Nanobody variants against an Aphanomyces PX domain-containing protein

An arginine on a helix is the most distinctive feature of this site on a PX domain-containing protein from Aphanomyces. A loop bearing a tyrosine and a histidine lies nearby, and the rest of the site is largely a helical surface mixing polar and hydrophobic side chains. All structures and binding outcomes described here are computer predictions, with no experimental measurement behind them.

The target sequence, which may be one domain of the protein: MQLPLVSVPCSPIVDMPHHPVKDITSITDATCCVRGTCLSKSYHGLFPSVEIGFDIRVEHPSDSWVVRCTLRDVDTLHHNLRQNISDRSFHEDISRLLCPKLPLFHRRDMLVIKGLCVDLDHYVDELVKLCHRFTTKKRTADTDTVLVEGYLRAFLTANATTPI

The starting nanobody: QVQLVETGGGLVQPGGSLRLSCTASGFNFEYYAMHWVRQAPGKGLEWLSSIGAILPKPSYADSVKGRFTISRDNAKNTLYLQMNSLQPDDTAVYFCARSASPFQEDDMAYWGQGTQVTVSS

Computed backbone of the complex, before any changes:
Amino acid sequence: MQLPLVSVPCSPIVDMPHHPVKDITSITDATCCVRGTCLSKSYHGLFPSVEIGFDIRVEHPSDSWVVRCTLRDVDTLHHNLRQNISDRSFHEDISRLLCPKLPLFHRRDMLVIKGLCVDLDHYVDELVKLCHRFTTKKRTADTDTVLVEGYLRAFLTANATTPI
Amino acid sequence: QVQLVETGGGLVQPGGSLRLSCTASGFNFEYYAMHWVRQAPGKGLEWLSSIGAILPKPSYADSVKGRFTISRDNAKNTLYLQMNSLQPDDTAVYFCARSASPFQEDDMAYWGQGTQVTVSS
């Protein structure tokens, strides 16, 4: 007997108001929490599809907003940080983070979705802390620092929307 | 709303040059990979070139390598394609496209209306 739960607690696909995030000196000062799920339009090459998105509330001393991401986005961010940051200590630290993955089965099960929200919430919190420690240890910005800040900023601000 | 508007197409003689522009609005342009794609009359879509966001490394299809140069100006929210040594088989409608997300660079989600390039004597 399959134990699918009835509904995914997702918002419909809705265009949210754009939130231009400006004048942030370091995104690593932000704190994040996963606030819910949504339906997110996705593309595999030229073919549109729909997958589960996650809404992350971002709190920065100067502003707050919401971003939407999928676990594919999180996986790519994790990979980019592992591959493109040359610092060995950072590579070891990022490799220890447990990047949440969609399971092969029961992807729409409410308990599975809630578990992914918890895992993603923990992952993003730890990622921001790791990036903060890394960028604040450096006396001067170097290539690695610029890339870490750039990747995290792209993830947390590119699709920023105004909280409702 | 995401909008992409291509300009700079036109009629040019073989061996000539054109520079295409794609002006973007409704999103944070600097964080997305951008692409140029063309469609010749009666043909399918042909990918030409891409430029990344964080690592703004250009890439090119073999058919245009050495003749076309992709670039971007994040301050002006504009993507460019410099096309040199144009030949009649470069005749097509040229589209710019934006990646689906900052991290799914090859998933082209949003397209402009296209601009016509015609290369003929």
């Amino acid at each position: 007997m399959q134990l699918p739960l009835v509904s995914v607690p997702c918002s419909p696909i809705v265009d949210m108001p754009h939130h231009p995030v400006k004048d942030i000196t370091s995104i690593t000062d932000a704190t994040c929490c996963v606030r819910g799920t949504c339906l997110s339009k996705s593309y595999h090459g030229l073919f549109p599809s729909v997958e589960i998105g996650f809404d992350i509330r971002v709190e920065h001393p100067s502003d707050s907003w919401v971003v939407r991401c999928t676990l594919r986005d999180v996986d790519t961010l994790h990979h980019n940080l592992r591959q493109n940051i040359s610092d060995r200590s950072f590579h070891e630290d990022i490799s220890r983070l447990l990047c949440p993955k969609l399971p092969l089965f029961h992807r729409r099960d409410m308990l599975v979705i809630k578990g992914l929200c918890v895992d993603l919430d923990h992952y993003v919190d730890e990622l921001v802390k790791l990036c903060h420690r890394f960028t604040t240890k450096k006396r001067t910005a170097d290539t690695d620092t610029v890339l870490v800040e750039g990747y995290l900023r792209a993830f947390l601000t590119a699709n920023a929307t105004t909280p409702i | 709303q995401v909008q992409l508007v291509e300009t700079g197409g036109g009629l040019v003689q073989p061996g000539g040059s054109l520079r295409l522009s794609c002006t973007a609005s409704g999103f944070n342009f600097e964080y997305y990979a951008m692409h140029w794609v063309r469609q010749a009359p009666g043909k399918g879509l042909e990918w030409l070139s891409s430029i990344g966001a964080i690592l703004p490394k250009p890439s090119y299809a073999d058919s245009v390598k050495g003749r076309f140069t992709i670039s971007r100006d994040n301050a002006k929210n504009t993507l460019y394609l410099q096309m040199n040594s144009l030949q009649p088989d470069d005749t097509a409608v040229y589209f710019c496209a934006r990646s689906a997300s900052p991290f799914q660079e090859d998933d082209m989600a949003y397209w402009g209306q296209g601009t016509q390039v015609t290369v003929s004597s």

Numbering is sequential along each chain and follows no antibody scheme. In the starting design, the binder's CDR3 loop sets Phe103 against the target's helices. Its Ser101 and Gln104 hydrogen bond to target Asp73, Gln104 also bonds to target Arg72 and Thr76, and Asp107 pairs with Arg72. CDR1 lies around target Ala158, and CDR2 reaches target Tyr151. Each round mutates the working design, meaning the best nanobody so far, and is compared with it.

Round 1 makes Ile54Phe/Asp107Gln, and predicted binding is greatly reduced. In the working design, Ile54 of CDR2 rests against target Tyr151. Asp107 lies against target Tyr43 and His44, hydrogen bonds to the Gly45 backbone and forms a salt bridge with Arg72. The variant has no reliable pose, so its contacts are unknown. Glutamine gives up the negative charge and phenylalanine may crowd Tyr151, but their effects cannot be separated. Neither is kept.

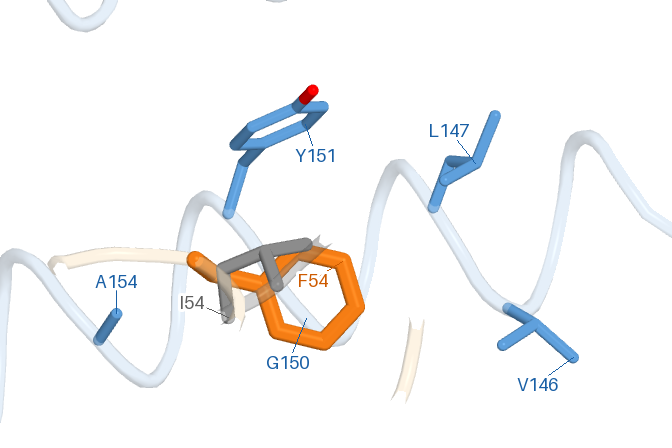
Ile54Phe, with the old side chain in gray, the new one in orange, and target residues including Leu147, Tyr151 and Ala154 in blue. Each close-up shows one of several predicted models, with close polar atoms joined by dashes; the description keeps to bonds found in a majority of the models.

Round 2 tries Asn28Leu/Tyr32Phe in CDR1, and predicted binding is essentially unchanged. Asn28 hydrogen bonds to the backbone of target Thr157 and Ala158, and Tyr32 bonds to target Asn159. The nonpolar replacements lose these bonds while both stay in contact with Ala158. This suggests that the bonds add little net stability, as often happens when water can satisfy the same groups, or that hydrophobic contact makes up for them. The working design stays as it is.

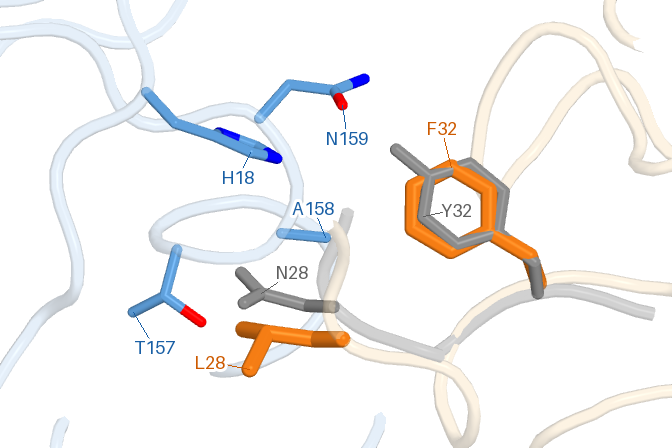
Asn28Leu/Tyr32Phe beside target His18, Thr157, Ala158 and Asn159.

In round 3, Asn28Phe/Ala109Trp is predicted to be very damaging. Asn28 again loses its hydrogen-bonding amide, while Ala109, which sits against target Tyr43 from CDR3, becomes the largest side chain available. The variant cannot be placed on the target with confidence. Since position 28 accepts leucine in the previous round, crowding near Tyr43 is a plausible cause, although the phenylalanine ring could also be at fault. Both mutations are dropped.

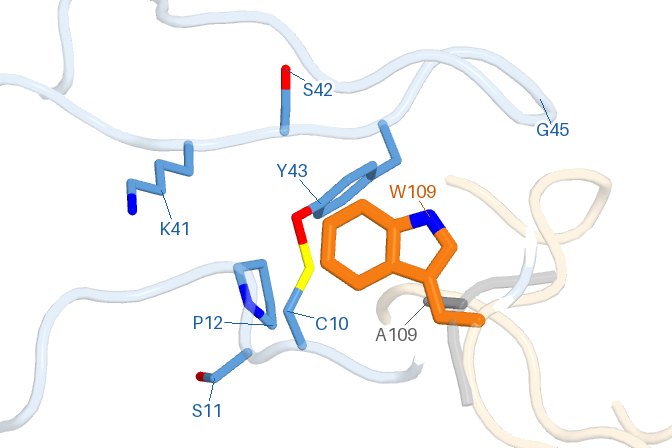
Ala109Trp with nearby target residues, including Lys41, Ser42 and Tyr43.

Round 4 introduces Tyr31Gln/Met108Val, and the modelled interaction gets much weaker. Tyr31 in CDR1 lies across target Arg153, Ala154 and Ala158. Met108 in CDR3 touches target Leu46 and makes a backbone-to-backbone hydrogen bond with Gly45. No dependable structure emerges for the variant. Glutamine lacks the broad face of an aromatic ring and valine lacks methionine's reach, so either could cost packing. The pair is set aside.

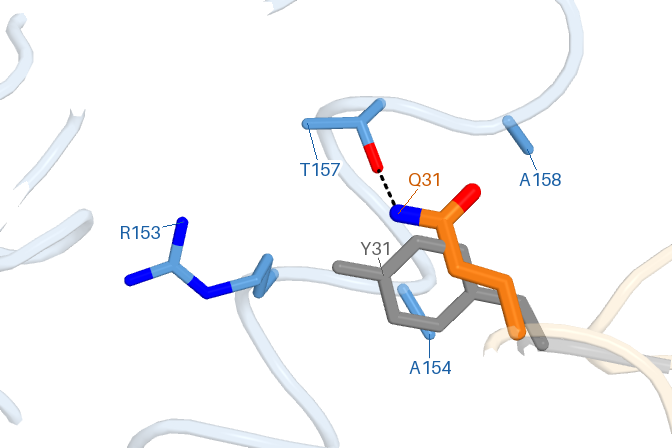
Tyr31Gln next to target Arg153, Ala154, Thr157 and Ala158.

With Tyr32Asn/Met108Val in round 5, predicted binding is far weaker. The binding pose is uncertain, but the short asparagine would probably struggle to replace Tyr32 against target Ala158 and Asn159. Valine again replaces the methionine beside target Gly45 and Leu46. Sharing this mutation with round 4 casts suspicion on position 108, though neither round isolates it. Nothing is carried forward.

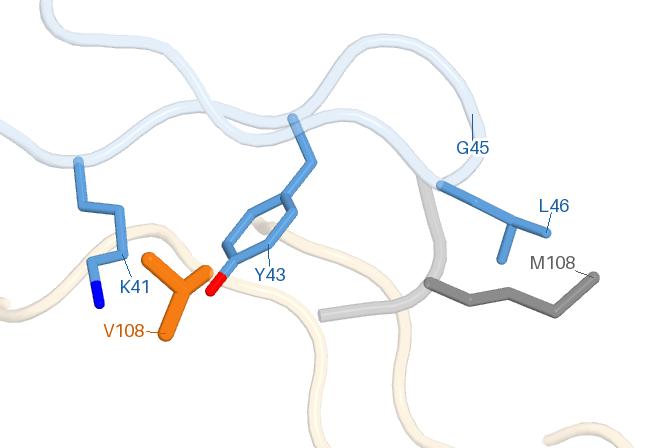
Met108Val laid onto the working design's pose, with target Lys41, Tyr43, Gly45 and Leu46.

Round 6 makes Asp107Leu alone, which is predicted to be highly harmful. Leucine branches much as aspartate does, but its side chain can neither pair with target Arg72 nor hydrogen bond to the Gly45 backbone. The variant has no trustworthy pose. Taken with the glutamine in round 1, the result suggests that this position needs a negative charge facing the arginine. Aspartate remains in the working design.

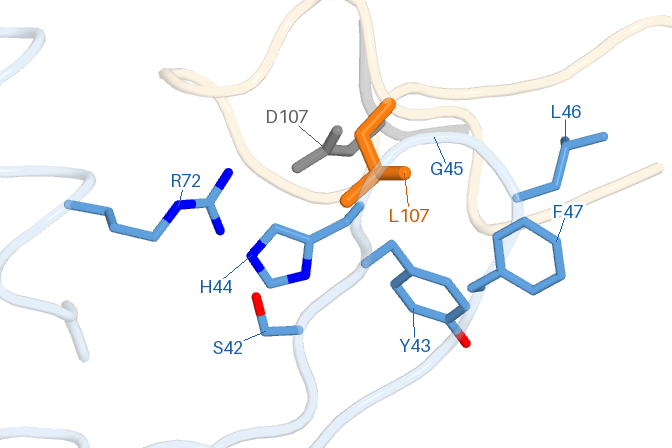
Asp107Leu overlaid on the working design's pose, near target Tyr43, His44, Gly45 and Arg72.

Round 7 tests Met108Thr, and predicted binding is sharply reduced. The complex is too uncertain to show what becomes of the contacts with target Gly45 and Leu46. Threonine, like valine, is short and branches next to the backbone, so both may lose methionine's hydrophobic reach or alter the shape of CDR3. The mutation is discarded. A change here is enough to cause a large predicted loss, which leaves the effects of the CDR1 mutations in rounds 4 and 5 unresolved.

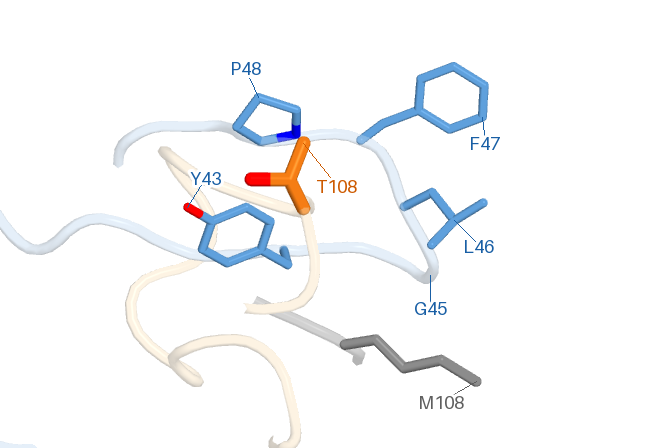
Met108Thr placed on the working design's pose, alongside target Tyr43, Gly45, Leu46 and Phe47.

Round 8 makes Asp106Arg in CDR3, and predicted binding is improved. Both the aspartate and the arginine only graze target Gly45, so direct contacts do not explain the gain. Reversing the charge might affect the conformation or electrostatics of this acidic stretch of the binder, but that is conjecture. Arg106 enters the working design.

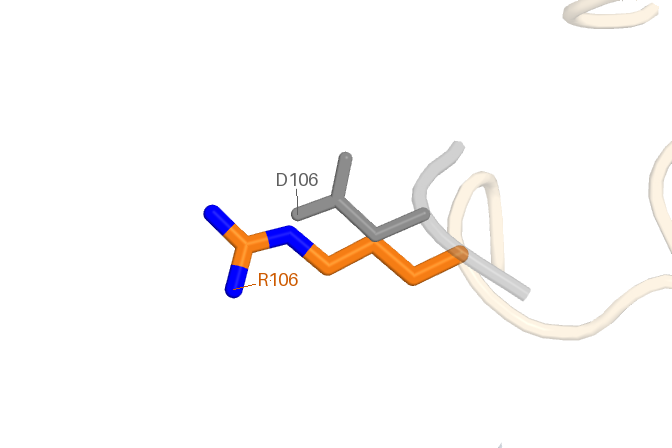
Asp106Arg, with no target residue close enough to be drawn.

In round 9, Ser101His/Phe103Tyr makes the modelled interaction far weaker. In the working design, Ser101 hydrogen bonds to target Asp73, and Phe103 nestles among target Asp73, Thr76, Leu77, Ala154 and Phe155. The variant's placement is unreliable. Histidine may be too bulky for the serine's position, and tyrosine may push a hydroxyl into largely hydrophobic surroundings with no partner for it. Either could be responsible, and neither is retained.

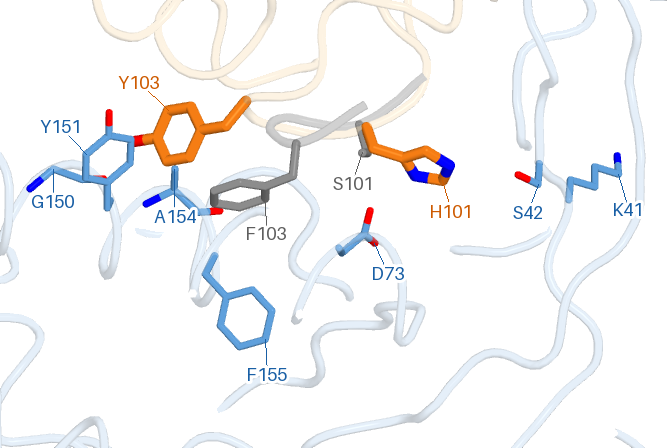
Ser101His/Phe103Tyr laid onto the working design's pose, with target residues including Asp73, Tyr151, Ala154 and Phe155.

Round 10 tries Phe103Trp by itself, and it is predicted to be severely damaging. Tryptophan keeps the aromatic character, yet no convincing pose results. The likely reading is that the pocket lined by target Thr76, Leu77, Ala154 and Phe155 fits a phenyl ring closely and has little room for a larger, more polar one. That would also fit the tyrosine variant. Phe103 stays.

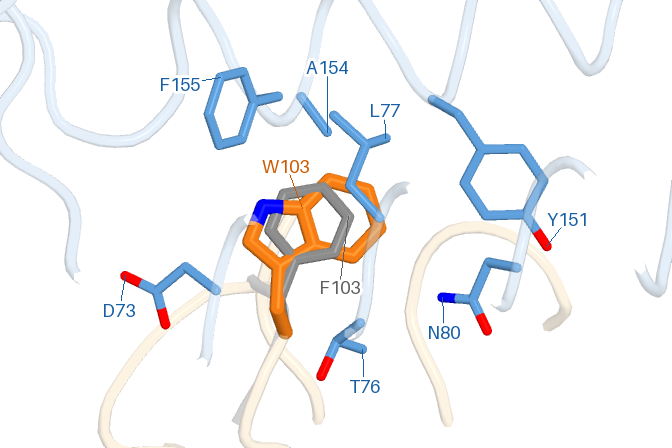
Phe103Trp among target residues including Thr76, Leu77, Asn80, Tyr151 and Phe155.

Round 11 introduces Leu55Ile/Asp107Glu, and predicted binding is stronger. In CDR2, Leu55 only brushes target Asn84, Leu147 and Tyr151, whereas isoleucine settles against Asn84. Glu107 keeps the salt bridge with target Arg72 and the contacts with Tyr43 and His44, supporting the idea that charge is what leucine and glutamine lack here. Binder positions 107 and 108 lose their hydrogen bonds to target Gly45, and binder Met108 and Trp111 no longer rest on target Leu46. The longer acid may let CDR3 sit differently while still reaching the arginine. The gain cannot be assigned to one mutation, and both are carried forward.

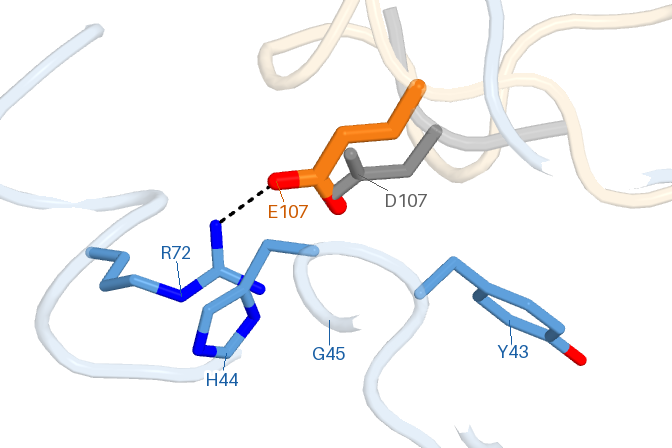
Asp107Glu with target Tyr43, His44, Gly45 and Arg72.

Round 12 makes Phe27Tyr/Asn28Ser in CDR1, a pair predicted to be helpful. Position 27 has only glancing contact with target His18 with either ring. Ser28 gives up the asparagine's hydrogen bonds to the backbone of target Thr157 and Ala158, and just skims His18 and Ala158. As in round 2, those bonds appear dispensable, but the contacts offer no reason for the improvement. Both mutations join the working design.

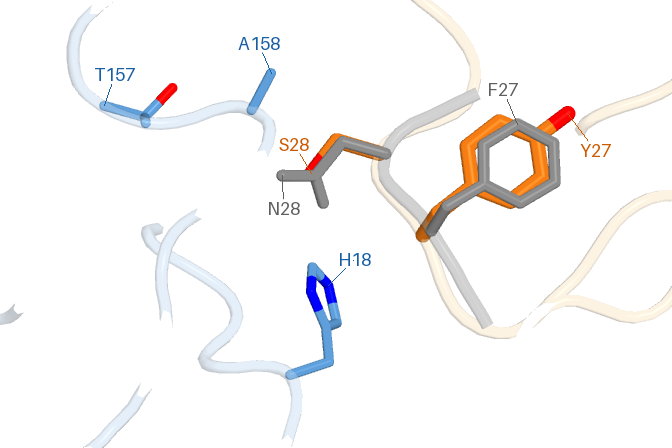
Phe27Tyr/Asn28Ser near target His18, Thr157 and Ala158.

With Tyr32Leu/Ser50Trp in round 13, predicted binding is reduced. Tyr32 at this stage lies against target Ala158 and hydrogen bonds to its backbone, while leucine hardly reaches it. Position 50 in CDR2 makes no consistent target contact as either serine or tryptophan. Binder Ile54 and Pro102 gain contact with target Ala154, and Pro102 with Ala158, without offsetting the loss. Phenylalanine at 32 is tolerated in round 2, so the missing ring is a reasonable suspect, though Trp50 could act indirectly. The pair is not kept.

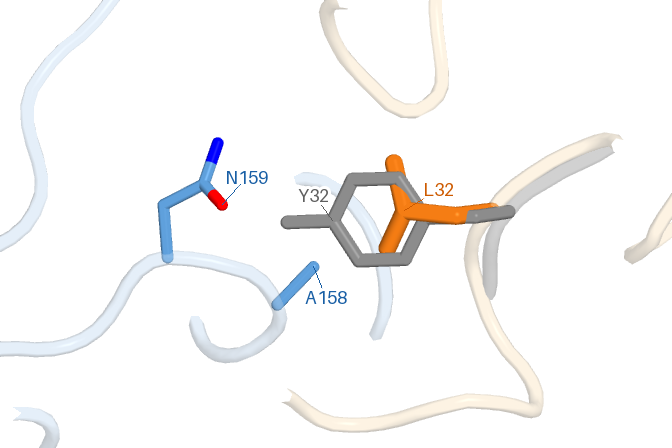
Tyr32Leu beside target Ala158 and Asn159.

Round 14 tests Phe103Ile/Met108Gln, and the modelled interaction becomes much weaker. Phe103 occupies its helical pocket and also hydrogen bonds through its backbone to target Thr76. Met108 by now has only marginal contact with target Val6, Ser7 and Tyr43. The variant yields no reliable pose. Isoleucine may fill the pocket poorly despite being hydrophobic, but methionine could still matter to the shape of CDR3, so the cause remains open. Both are left out.

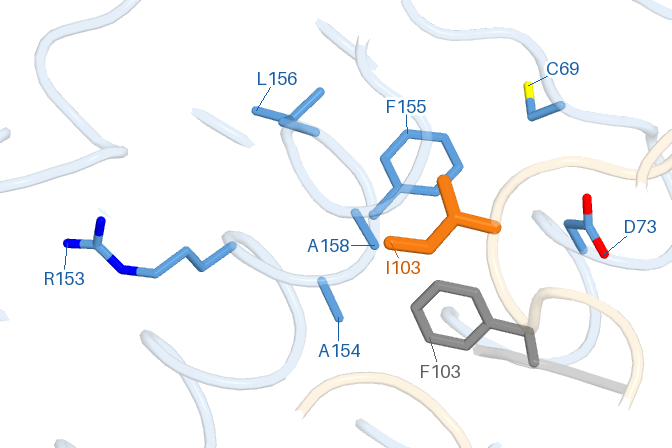
Phe103Ile overlaid on the working design's pose, with target residues including Asp73, Ala154 and Phe155.

Round 15 makes Tyr31Trp/Ala53Gly, which is predicted to be advantageous. Trp31 keeps the tyrosine's contacts with target Arg153, Ala154 and Ala158 and extends to Gly150. Glycine and alanine leave a shallow face on a helix, which plausibly suits a wide, flat ring. Position 53 has no steady target contact before or after, though glycine may let CDR2 adjust. Binder Ile54 trades target Gly150 for Ala154, Ile55 trades Asn84 for Leu147, and Pro102 gains Ala154. Either mutation may contribute, and both are kept.

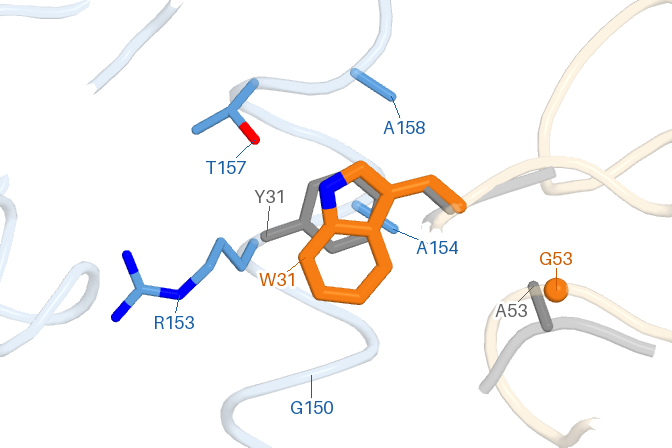
Tyr31Trp/Ala53Gly with target Gly150, Arg153, Ala154, Thr157 and Ala158.

The best design of the series carries Phe27Tyr/Asn28Ser/Tyr31Trp/Ala53Gly/Leu55Ile/Asp106Arg/Asp107Glu. Its predicted binding is far stronger than that of the starting design, and its interface is modelled with confidence.

Its sequence: QVQLVETGGGLVQPGGSLRLSCTASGYSFEWYAMHWVRQAPGKGLEWLSSIGGIIPKPSYADSVKGRFTISRDNAKNTLYLQMNSLQPDDTAVYFCARSASPFQEREMAYWGQGTQVTVSS

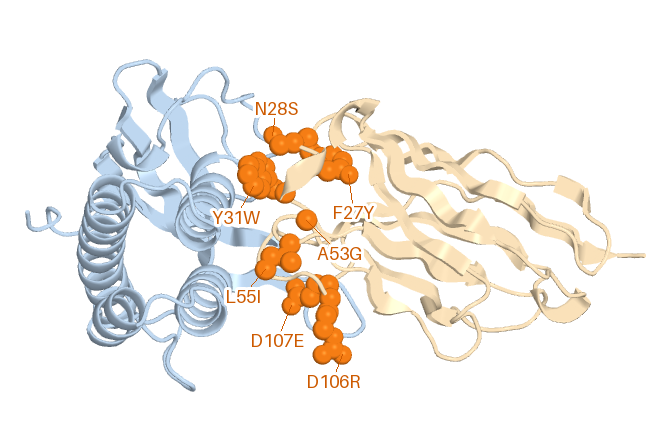
The whole final complex, with the target in pale blue, the binder in pale orange and the side chains that differ from the start as orange spheres.

The predictions favor a binder anchored through CDR3, with phenylalanine at 103 in the pocket formed by target Asp73, Thr76, Leu77, Ala154 and Phe155, and an acid at 107 facing target Arg72 beside Tyr43 and His44. The best design uses glutamate there. Around these, binder Ser101 hydrogen bonds to target Asp73, Gln104 bonds to Arg72, Asp73 and Thr76, and the small Ala100 and Ala109 sit against Tyr43, although none of these supporting positions is tested alone.

Over the target surface from Leu147 to Ala158, the predictions favor aromatic rings at binder positions 31 and 32 and aliphatic side chains at 54 and 55, while hydrogen bonds from position 28 appear optional. They also favor arginine over aspartate at 106 and the retention of Met108, though neither has a substantial target contact in the final design. The clearest things to avoid are losing the charge at 107, enlarging the ring at 103 and placing a short, branched residue at 108. Added bulk at 101 or 109 and loss of the ring at 31 or 32 also look unfavorable, on the weaker evidence of paired mutations.